How does a small protein grip a surface where greasy side chains, an exposed strand backbone and charged groups lie side by side? That is the problem at this site on bacterial very short patch repair endonuclease. Covering hydrophobic groups pays, but any polar group stripped of water needs a new partner.

The target sequence: MRGNRSKHTKPEILLRKALWARGLRCRLHAKDLPGKPDIVFRRAWVVVFCDGDFWHGRDWEQRRAKLADGANPDYWINKIASNRERAVHQSQELEAAGWLVLRFWESELLADVEAIADGVARAVRLDRS

The starting design, a 68-residue minibinder: MSAQERTLLRLAKRFGVDVERLDPDEALPGAEYRLTYRGRTEIFRVDPNEISGSAAGVIARMDREAER

Predicted starting complex, target first:
Amino acid sequence: MRGNRSKHTKPEILLRKALWARGLRCRLHAKDLPGKPDIVFRRAWVVVFCDGDFWHGRDWEQRRAKLADGANPDYWINKIASNRERAVHQSQELEAAGWLVLRFWESELLADVEAIADGVARAVRLDRS
Amino acid sequence: MSAQERTLLRLAKRFGVDVERLDPDEALPGAEYRLTYRGRTEIFRVDPNEISGSAAGVIARMDREAER
């Protein structure tokens, strides 16, 4: 069992292709919204972020402890903490404006992009309330 | 309530998933929810310090399993 290079495809691209296969078309107007969401469904008011496990500090207490033992600990701890704070603020801004904000770890996308795509598709199709 | 908890509740309402928050006095840190959909049950833990990991995929998987 040997992984091939297709598993190194950027997780965002995998999700976009899976959504396209389900008949969903998204727009990329990321730069006009807080946080420049990776995927935007403007009519459905849904945004999707694909978060890097390292850059956004998945399992933060464990990661922070590991960074404390590594090279340049203050730099990396502060950088990732800042990324996390910014992401929280941006999600709050989007929610206040009426958006449904969905965030997925890249490791989750690589594990089962089909389930995530199903969830996003259902959220987009059922939001007309 | 954390952002991921708000998202979980919004998705569960949209999808028609029953949500029961488990007793925090018995739980380890974080909030645990019992999700029930068409006879299938899953425990979903929401860590208030996690900024990602929205429940949409978990709920969609429960829905697919129920169709089998």
């Amino acid at each position: 069992m040997r992984g091939n290079r297709s598993k190194h495809t950027k997780p965002e691209i995998l999700l976009r292709k899976a959504l396209w296969a389900r008949g969903l078309r998204c727009r990329l107007h990321a730069k006009d919204l807080p946080g420049k969401p990776d995927i935007v469904f403007r009519r459905a008011w849904v945004v999707v972020f694909c978060d890097g496990d390292f850059w956004h500090g998945r399992d933060w207490e464990q990661r922070r402890a590991k960074l404390a033992d590594g090279a340049n600990p203050d730099y990396w701890i502060n950088k990732i903490a800042s990324n996390r704070e910014r992401a929280v603020h941006q999600s709050q801004e989007l929610e206040a404006a009426g958006w449904l904000v969905l965030r997925f770890w890249e490791s989750e996308l690589l594990a089962d992009v089909e389930a995530i795509a199903d969830g996003v598709a259902r959220a987009v199709r059922l939001d007309r309330s | 309530m954390s952002a991921q908890e708000r998202t979980l509740l919004r998705l569960a309402k949209r999808f028609g998933v029953d949500v029961e928050r488990l007793d925090p006095d018995e739980a380890l840190p974080g909030a645990e929810y019992r999700l029930t959909y068409r006879g299938r049950t899953e425990i979903f833990r929401v860590d208030p310090n996690e900024i990602s990991g929205s429940a949409a995929g978990v709920i969609a998987r429960m829905d697919r399993e129920a169709e089998r």

Every structure and outcome here is a computational prediction, and none is measured in an assay. Each round alters the baseline, meaning the best design so far, and only improvements carry forward.

## Round 1: Positions 4 and 15

Problem: In the binder's first helix, Gln4 grazes target Arg103, while Phe15 rests against target Arg122, Ala123 and Leu126. What do Gln4→Asn and Phe15→Tyr do?

Solution: The modelled interface deteriorates sharply, leaving no reliable pose. Tyrosine's hydroxyl may be costly to bury, though either substitution could be responsible.

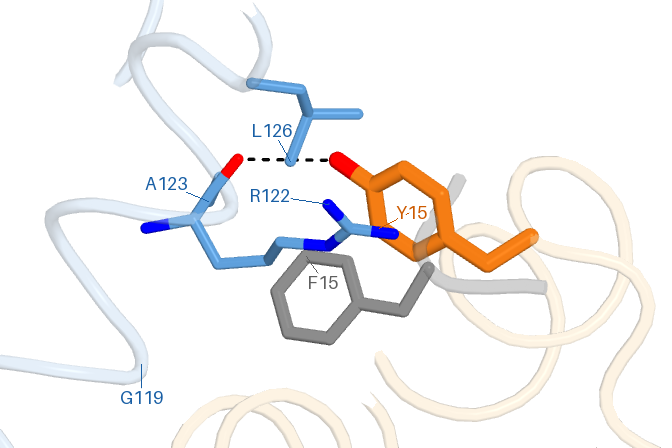
Phe15→Tyr beside target Arg122, Ala123 and Leu126, with the old side chain gray, the new one orange and target residues blue. Dashes in these pictures mark polar contacts in a single prediction; the description keeps to bonds found in a majority of the models.

## Round 2: Positions 63 and 64

Problem: In the binder's second helix, Asp63 and Arg64 form salt bridges with target Arg122 and Asp118, respectively. How do Asp63→Tyr and Arg64→Glu fare?

Solution: They are expected to hurt badly. No dependable pose emerges, plausibly because two complementary charge pairs vanish together.

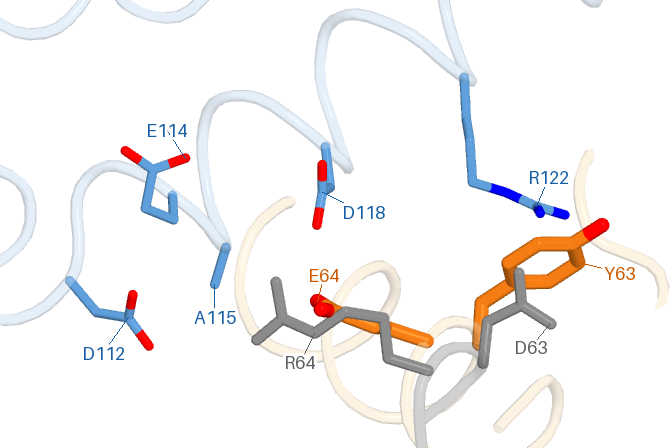
Asp63→Tyr and Arg64→Glu, overlaid on the earlier pose, near target Asp118 and Arg122.

## Round 3: Positions 3 and 63

Problem: Binder Ala3, in the first helix, brushes target Glu95, and binder Asp63 pairs with target Arg122. What about Ala3→Glu with Asp63→Leu?

Solution: The modelled interface deteriorates. Glu3 meets target Val88 but sits near target Glu95, while Leu63 keeps touching the arginine without a salt bridge. Repulsion and lost charge pairing may both contribute.

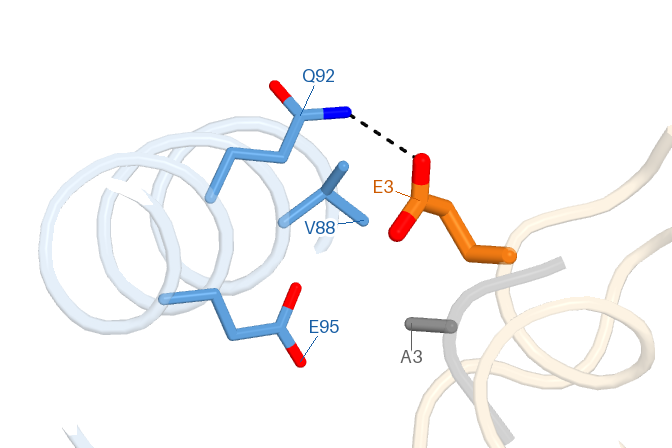
Ala3→Glu near target Val88, Gln92 and Glu95.

## Round 4: Position 14

Problem: Arg14, in the binder's first helix, hydrogen-bonds to the target's Ala123 backbone and leans on its Asp127. Does Arg14→Leu matter?

Solution: The modelled interface holds about level, and the baseline stays. Leu14 lies against target Ala123, Leu126 and Asp127, so hydrophobic contact may offset the lost hydrogen bond.

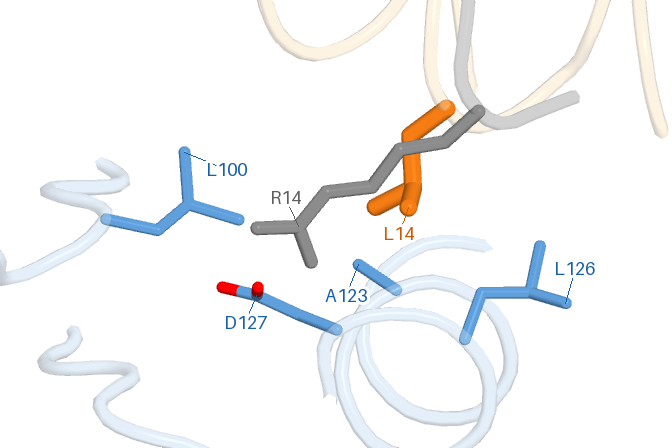
Arg14→Leu among target Leu100, Ala123, Leu126 and Asp127.

## Round 5: Positions 14 and 52

Problem: Ser52 opens the binder's second helix, hydrogen-bonding to target Asp51 and the backbone of target Arg103, Phe104 and Trp105. Binder Arg14 still meets target Ala123 and Asp127. What follows from Arg14→Asn and Ser52→Trp?

Solution: The pair is expected to hurt severely, and the binder cannot be placed with confidence. Tryptophan may be too bulky for serine's niche, although its effect is not isolated.

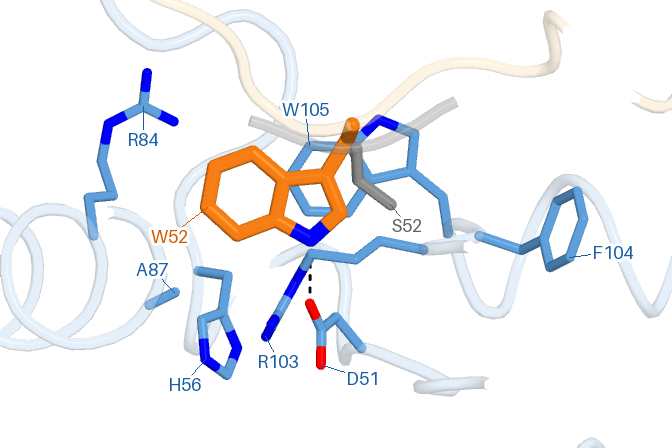
Ser52→Trp near target Asp51, Arg103, Phe104 and Trp105.

## Round 6: Position 60

Problem: Ala60, in the binder's second helix, touches target Asp118. What does Ala60→Asn bring?

Solution: The modelled interface improves, and Asn60 joins the baseline. It hydrogen-bonds to the backbone of target Ala115 and Gly119 and sits against that glycine. Its amide probably supplies polar contacts that a methyl group cannot.

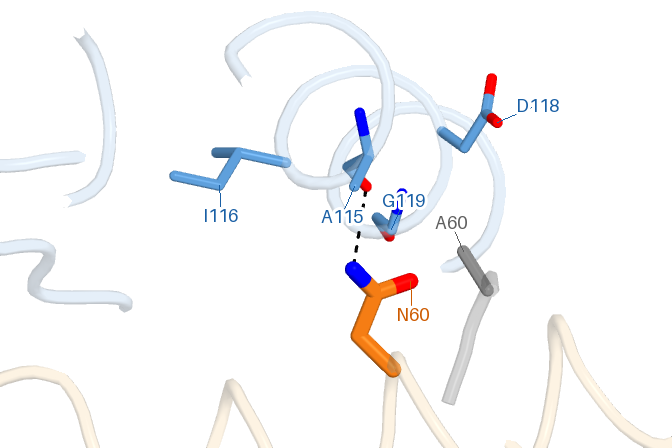
Ala60→Asn beside target Ala115, Asp118 and Gly119.

## Round 7: Positions 51 and 56

Problem: Binder loop residue Ile51 contacts target His56, Arg84, Val88 and Trp105. Ala56, in the binder's second helix, touches target Phe104. How do Ile51→Gln and Ala56→Leu perform?

Solution: Together they are expected to help, and both are kept. Binder Gln51 hydrogen-bonds to target Asp51 and lies along target Arg103, Phe104 and Trp105, while Leu56 spans target Phe104, Gly119 and Val120. The gain could reflect the polar pairing, fuller hydrophobic coverage or both.

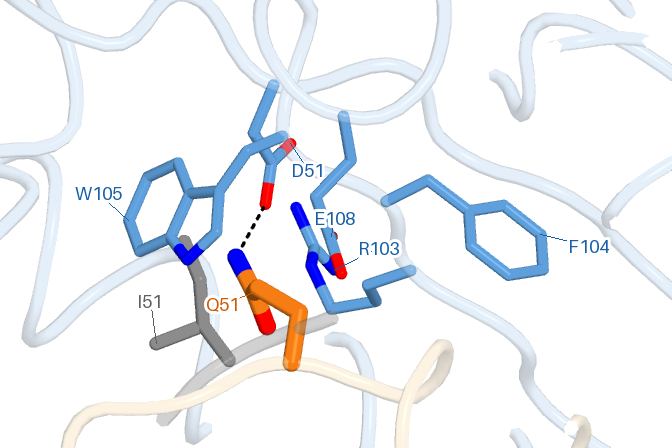
Ile51→Gln near target Asp51, Arg103 and Trp105, with the old binder overlaid on the new pose.

## Round 8: Position 15

Problem: Binder Phe15 covers target Arg122, Ala123 and Leu126. What happens with Phe15→Glu?

Solution: The modelled interface deteriorates greatly. Glu15 only skims the arginine, and binder Leu11 loses contact with target Leu102. Despite the nearby positive charge, this patch seems to need a hydrophobic partner.

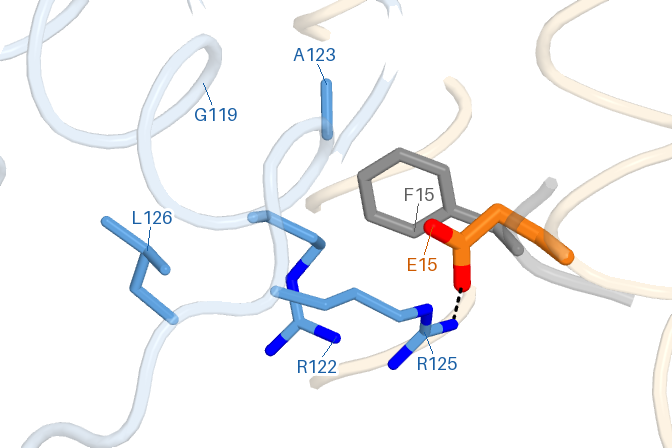
Phe15→Glu facing target Arg122, Ala123 and Leu126.

## Round 9: Positions 49 and 51

Problem: In the binder's loop, Asn49 grazes target Trp105, while Gln51 bonds to target Asp51 and lines the strand at target Arg103 to Trp105. What comes of Asn49→Arg and Gln51→Val?

Solution: They are expected to hurt considerably. Arg49 finds little contact, Val51 settles against target His56, Arg84, Ala87 and Arg103, and binder Arg6 loses its salt bridge to target Glu95. Giving up glutamine's hydrogen bond may be part of the cost.

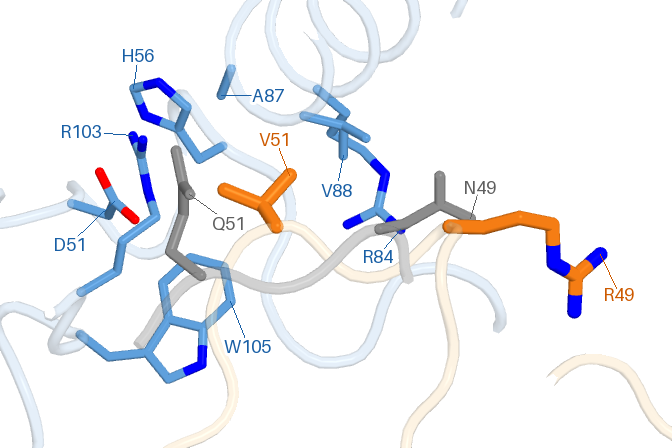
Asn49→Arg and Gln51→Val near target Asp51, His56 and Arg84, with the old binder overlaid on the new pose.

## Round 10: Position 49

Problem: Binder Asn49 makes only glancing contact with target Trp105. How does Asn49→Phe fare alone?

Solution: The modelled interface deteriorates steeply. Phe49 merely brushes target Arg84, and the contacts do not explain the loss. Asparagine might support the loop's shape, which could also bear on the previous round.

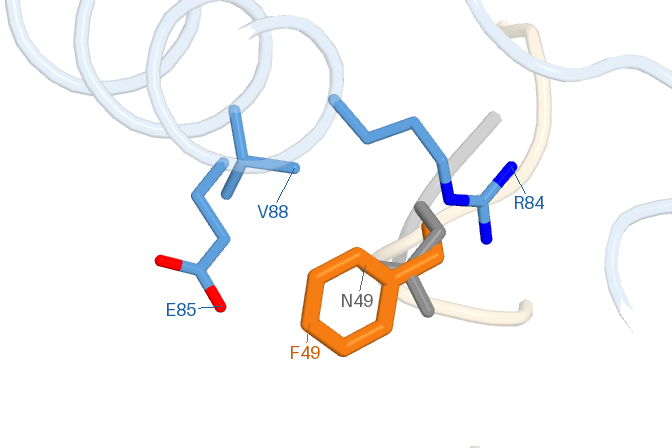
Asn49→Phe near target Arg84, Glu85 and Val88, with the old binder overlaid on the new pose.

## Round 11: Positions 52 and 53

Problem: Binder Ser52 now lies against target Leu102, Arg103 and Phe104, bonding to the arginine's backbone through both backbone and hydroxyl. Binder Gly53 skims target Arg103, Phe104 and Glu108. What do Ser52→Ala and Gly53→Lys do?

Solution: The modelled interface improves, and both enter the baseline. Ala52 retains the backbone-to-backbone bond, while Lys53 stretches across target Phe104, Glu108 and Ile116. Lysine's long chain plausibly adds packing near a complementary charge, though the credit cannot be divided.

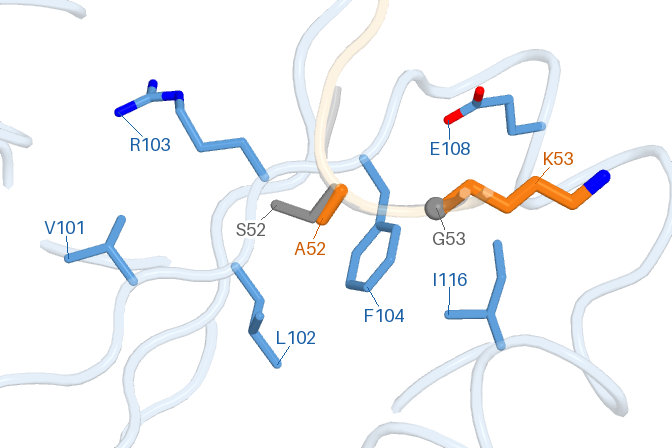
Ser52→Ala and Gly53→Lys beside target Leu102, Arg103, Phe104, Glu108 and Ile116.

## Round 12: Position 52

Problem: Binder Ala52 touches target Leu102 and Phe104 and shares a backbone hydrogen bond with target Arg103. What about Ala52→Pro?

Solution: This substitution is expected to hurt badly. The pose shifts, and Pro52 has no lasting target contact. Proline lacks an amide hydrogen and constrains the backbone, which likely disrupts the pairing.

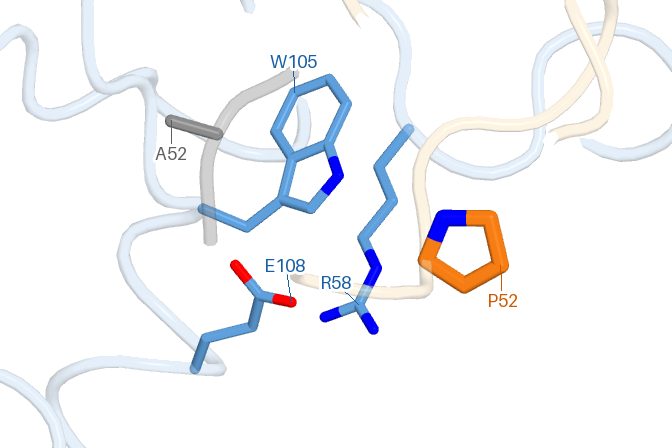
Ala52→Pro with target Arg58, Trp105 and Glu108, the old binder overlaid on the new pose.

## Round 13: Positions 52 and 64

Problem: Binder Ala52 pairs with the target's Arg103 backbone, while binder Arg64 now scarcely reaches target Asp118. Where do Ala52→Ser and Arg64→Glu lead?

Solution: The modelled interface deteriorates. Ser52 regains its extra hydrogen bond and Glu64 meets target Arg122, but binder Glu50 loses a salt bridge to target Arg58. Burying a hydroxyl or adding an acid near target Asp118 could be responsible.

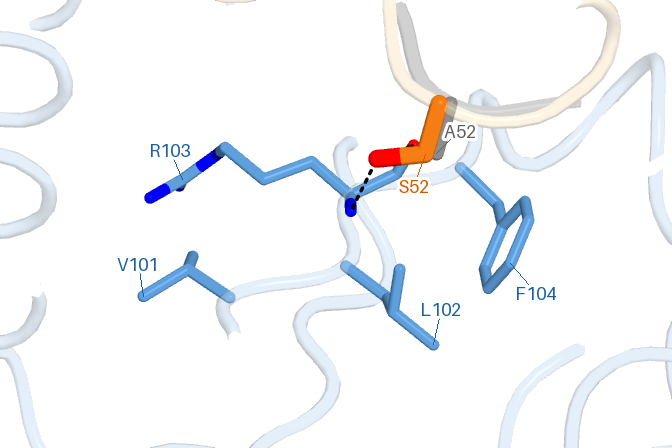
Ala52→Ser along target Val101, Leu102, Arg103 and Phe104.

## Round 14: Positions 11 and 49

Problem: Leu11, in the binder's first helix, nestles against target Leu100 and Leu102, and binder Asn49 grazes target Trp105. How do Leu11→Gln and Asn49→Trp fare?

Solution: They are expected to hurt severely, and no trustworthy pose remains. Glutamine probably suits the leucine patch poorly, but an aromatic residue at position 49 has already proved costly alone.

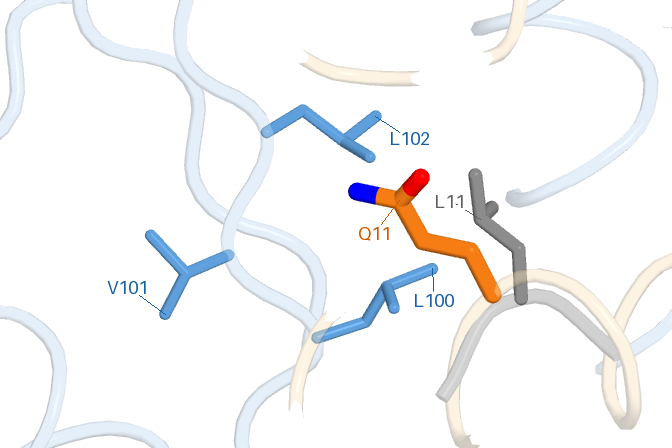
Leu11→Gln facing target Leu100, Val101 and Leu102.

## Round 15: Position 7

Problem: Thr7, in the binder's first helix, lightly touches target Val101 and Leu102. What does Thr7→Ala change?

Solution: The modelled interface is essentially unchanged, so the baseline keeps threonine. Ala7 makes no consistent target contact, suggesting a peripheral position.

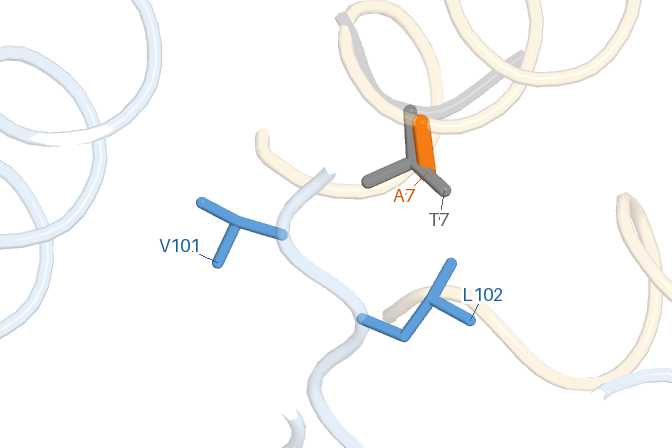
Thr7→Ala near target Val101 and Leu102.

## Round 16: Positions 51 and 53

Problem: Binder Gln51 bonds to target Asp51 and contacts target Arg103 and Trp105, while binder Lys53 spans target Phe104, Glu108 and Ile116. What results from Gln51→Ile and Lys53→Leu?

Solution: With this pair, the modelled interface deteriorates. Ile51 keeps the packing but loses the hydrogen bond, and Leu53 no longer reaches target Phe104. Long side chains with polar tips appear better suited to this mixed surface, though neither substitution is tested alone.

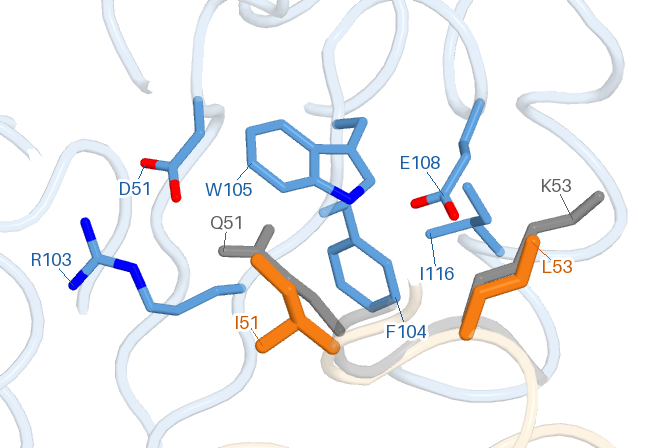
Gln51→Ile and Lys53→Leu near target Asp51, Phe104, Trp105, Glu108 and Ile116.

## What the predictions favor

The best design is the baseline from round 11, carrying Ile51→Gln, Ser52→Ala, Gly53→Lys, Ala56→Leu and Ala60→Asn. Its interface is confidently modelled and greatly improved over the start.

Its sequence: MSAQERTLLRLAKRFGVDVERLDPDEALPGAEYRLTYRGRTEIFRVDPNEQAKSALGVINRMDREAER

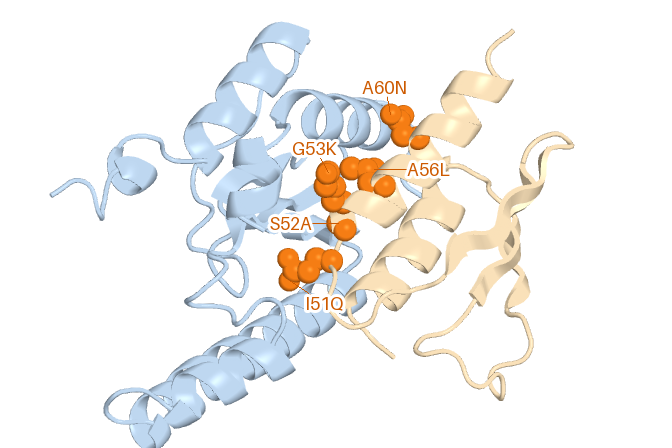
The final complex, with the target pale blue, the binder pale orange and side chains that differ from the start as orange spheres.

The predictions favor a hydrophobic center: binder Leu11 on target Leu100 and Leu102, Phe15 on target Arg122, Ala123 and Leu126, and Leu56 on target Phe104 and Val120. Beside it, they favor a small residue at binder position 52 whose backbone can pair with target Arg103.

Around that center, they favor matched polar groups: binder Gln51 with target Asp51, Lys53 across target Phe104 and Glu108, and Asn60 by target Gly119. Binder Arg6, Glu50 and Asp63 add salt bridges to target Glu95, Arg58 and Arg122, respectively.

The clearest things to avoid in the binder are glutamate at 15, proline at 52 and phenylalanine at 49, a position that matters despite little contact. Paired substitutions also caution, less directly, against bulk at 52, a polar residue at 11, purely hydrophobic side chains at 51 and 53, and new acids near the target's own.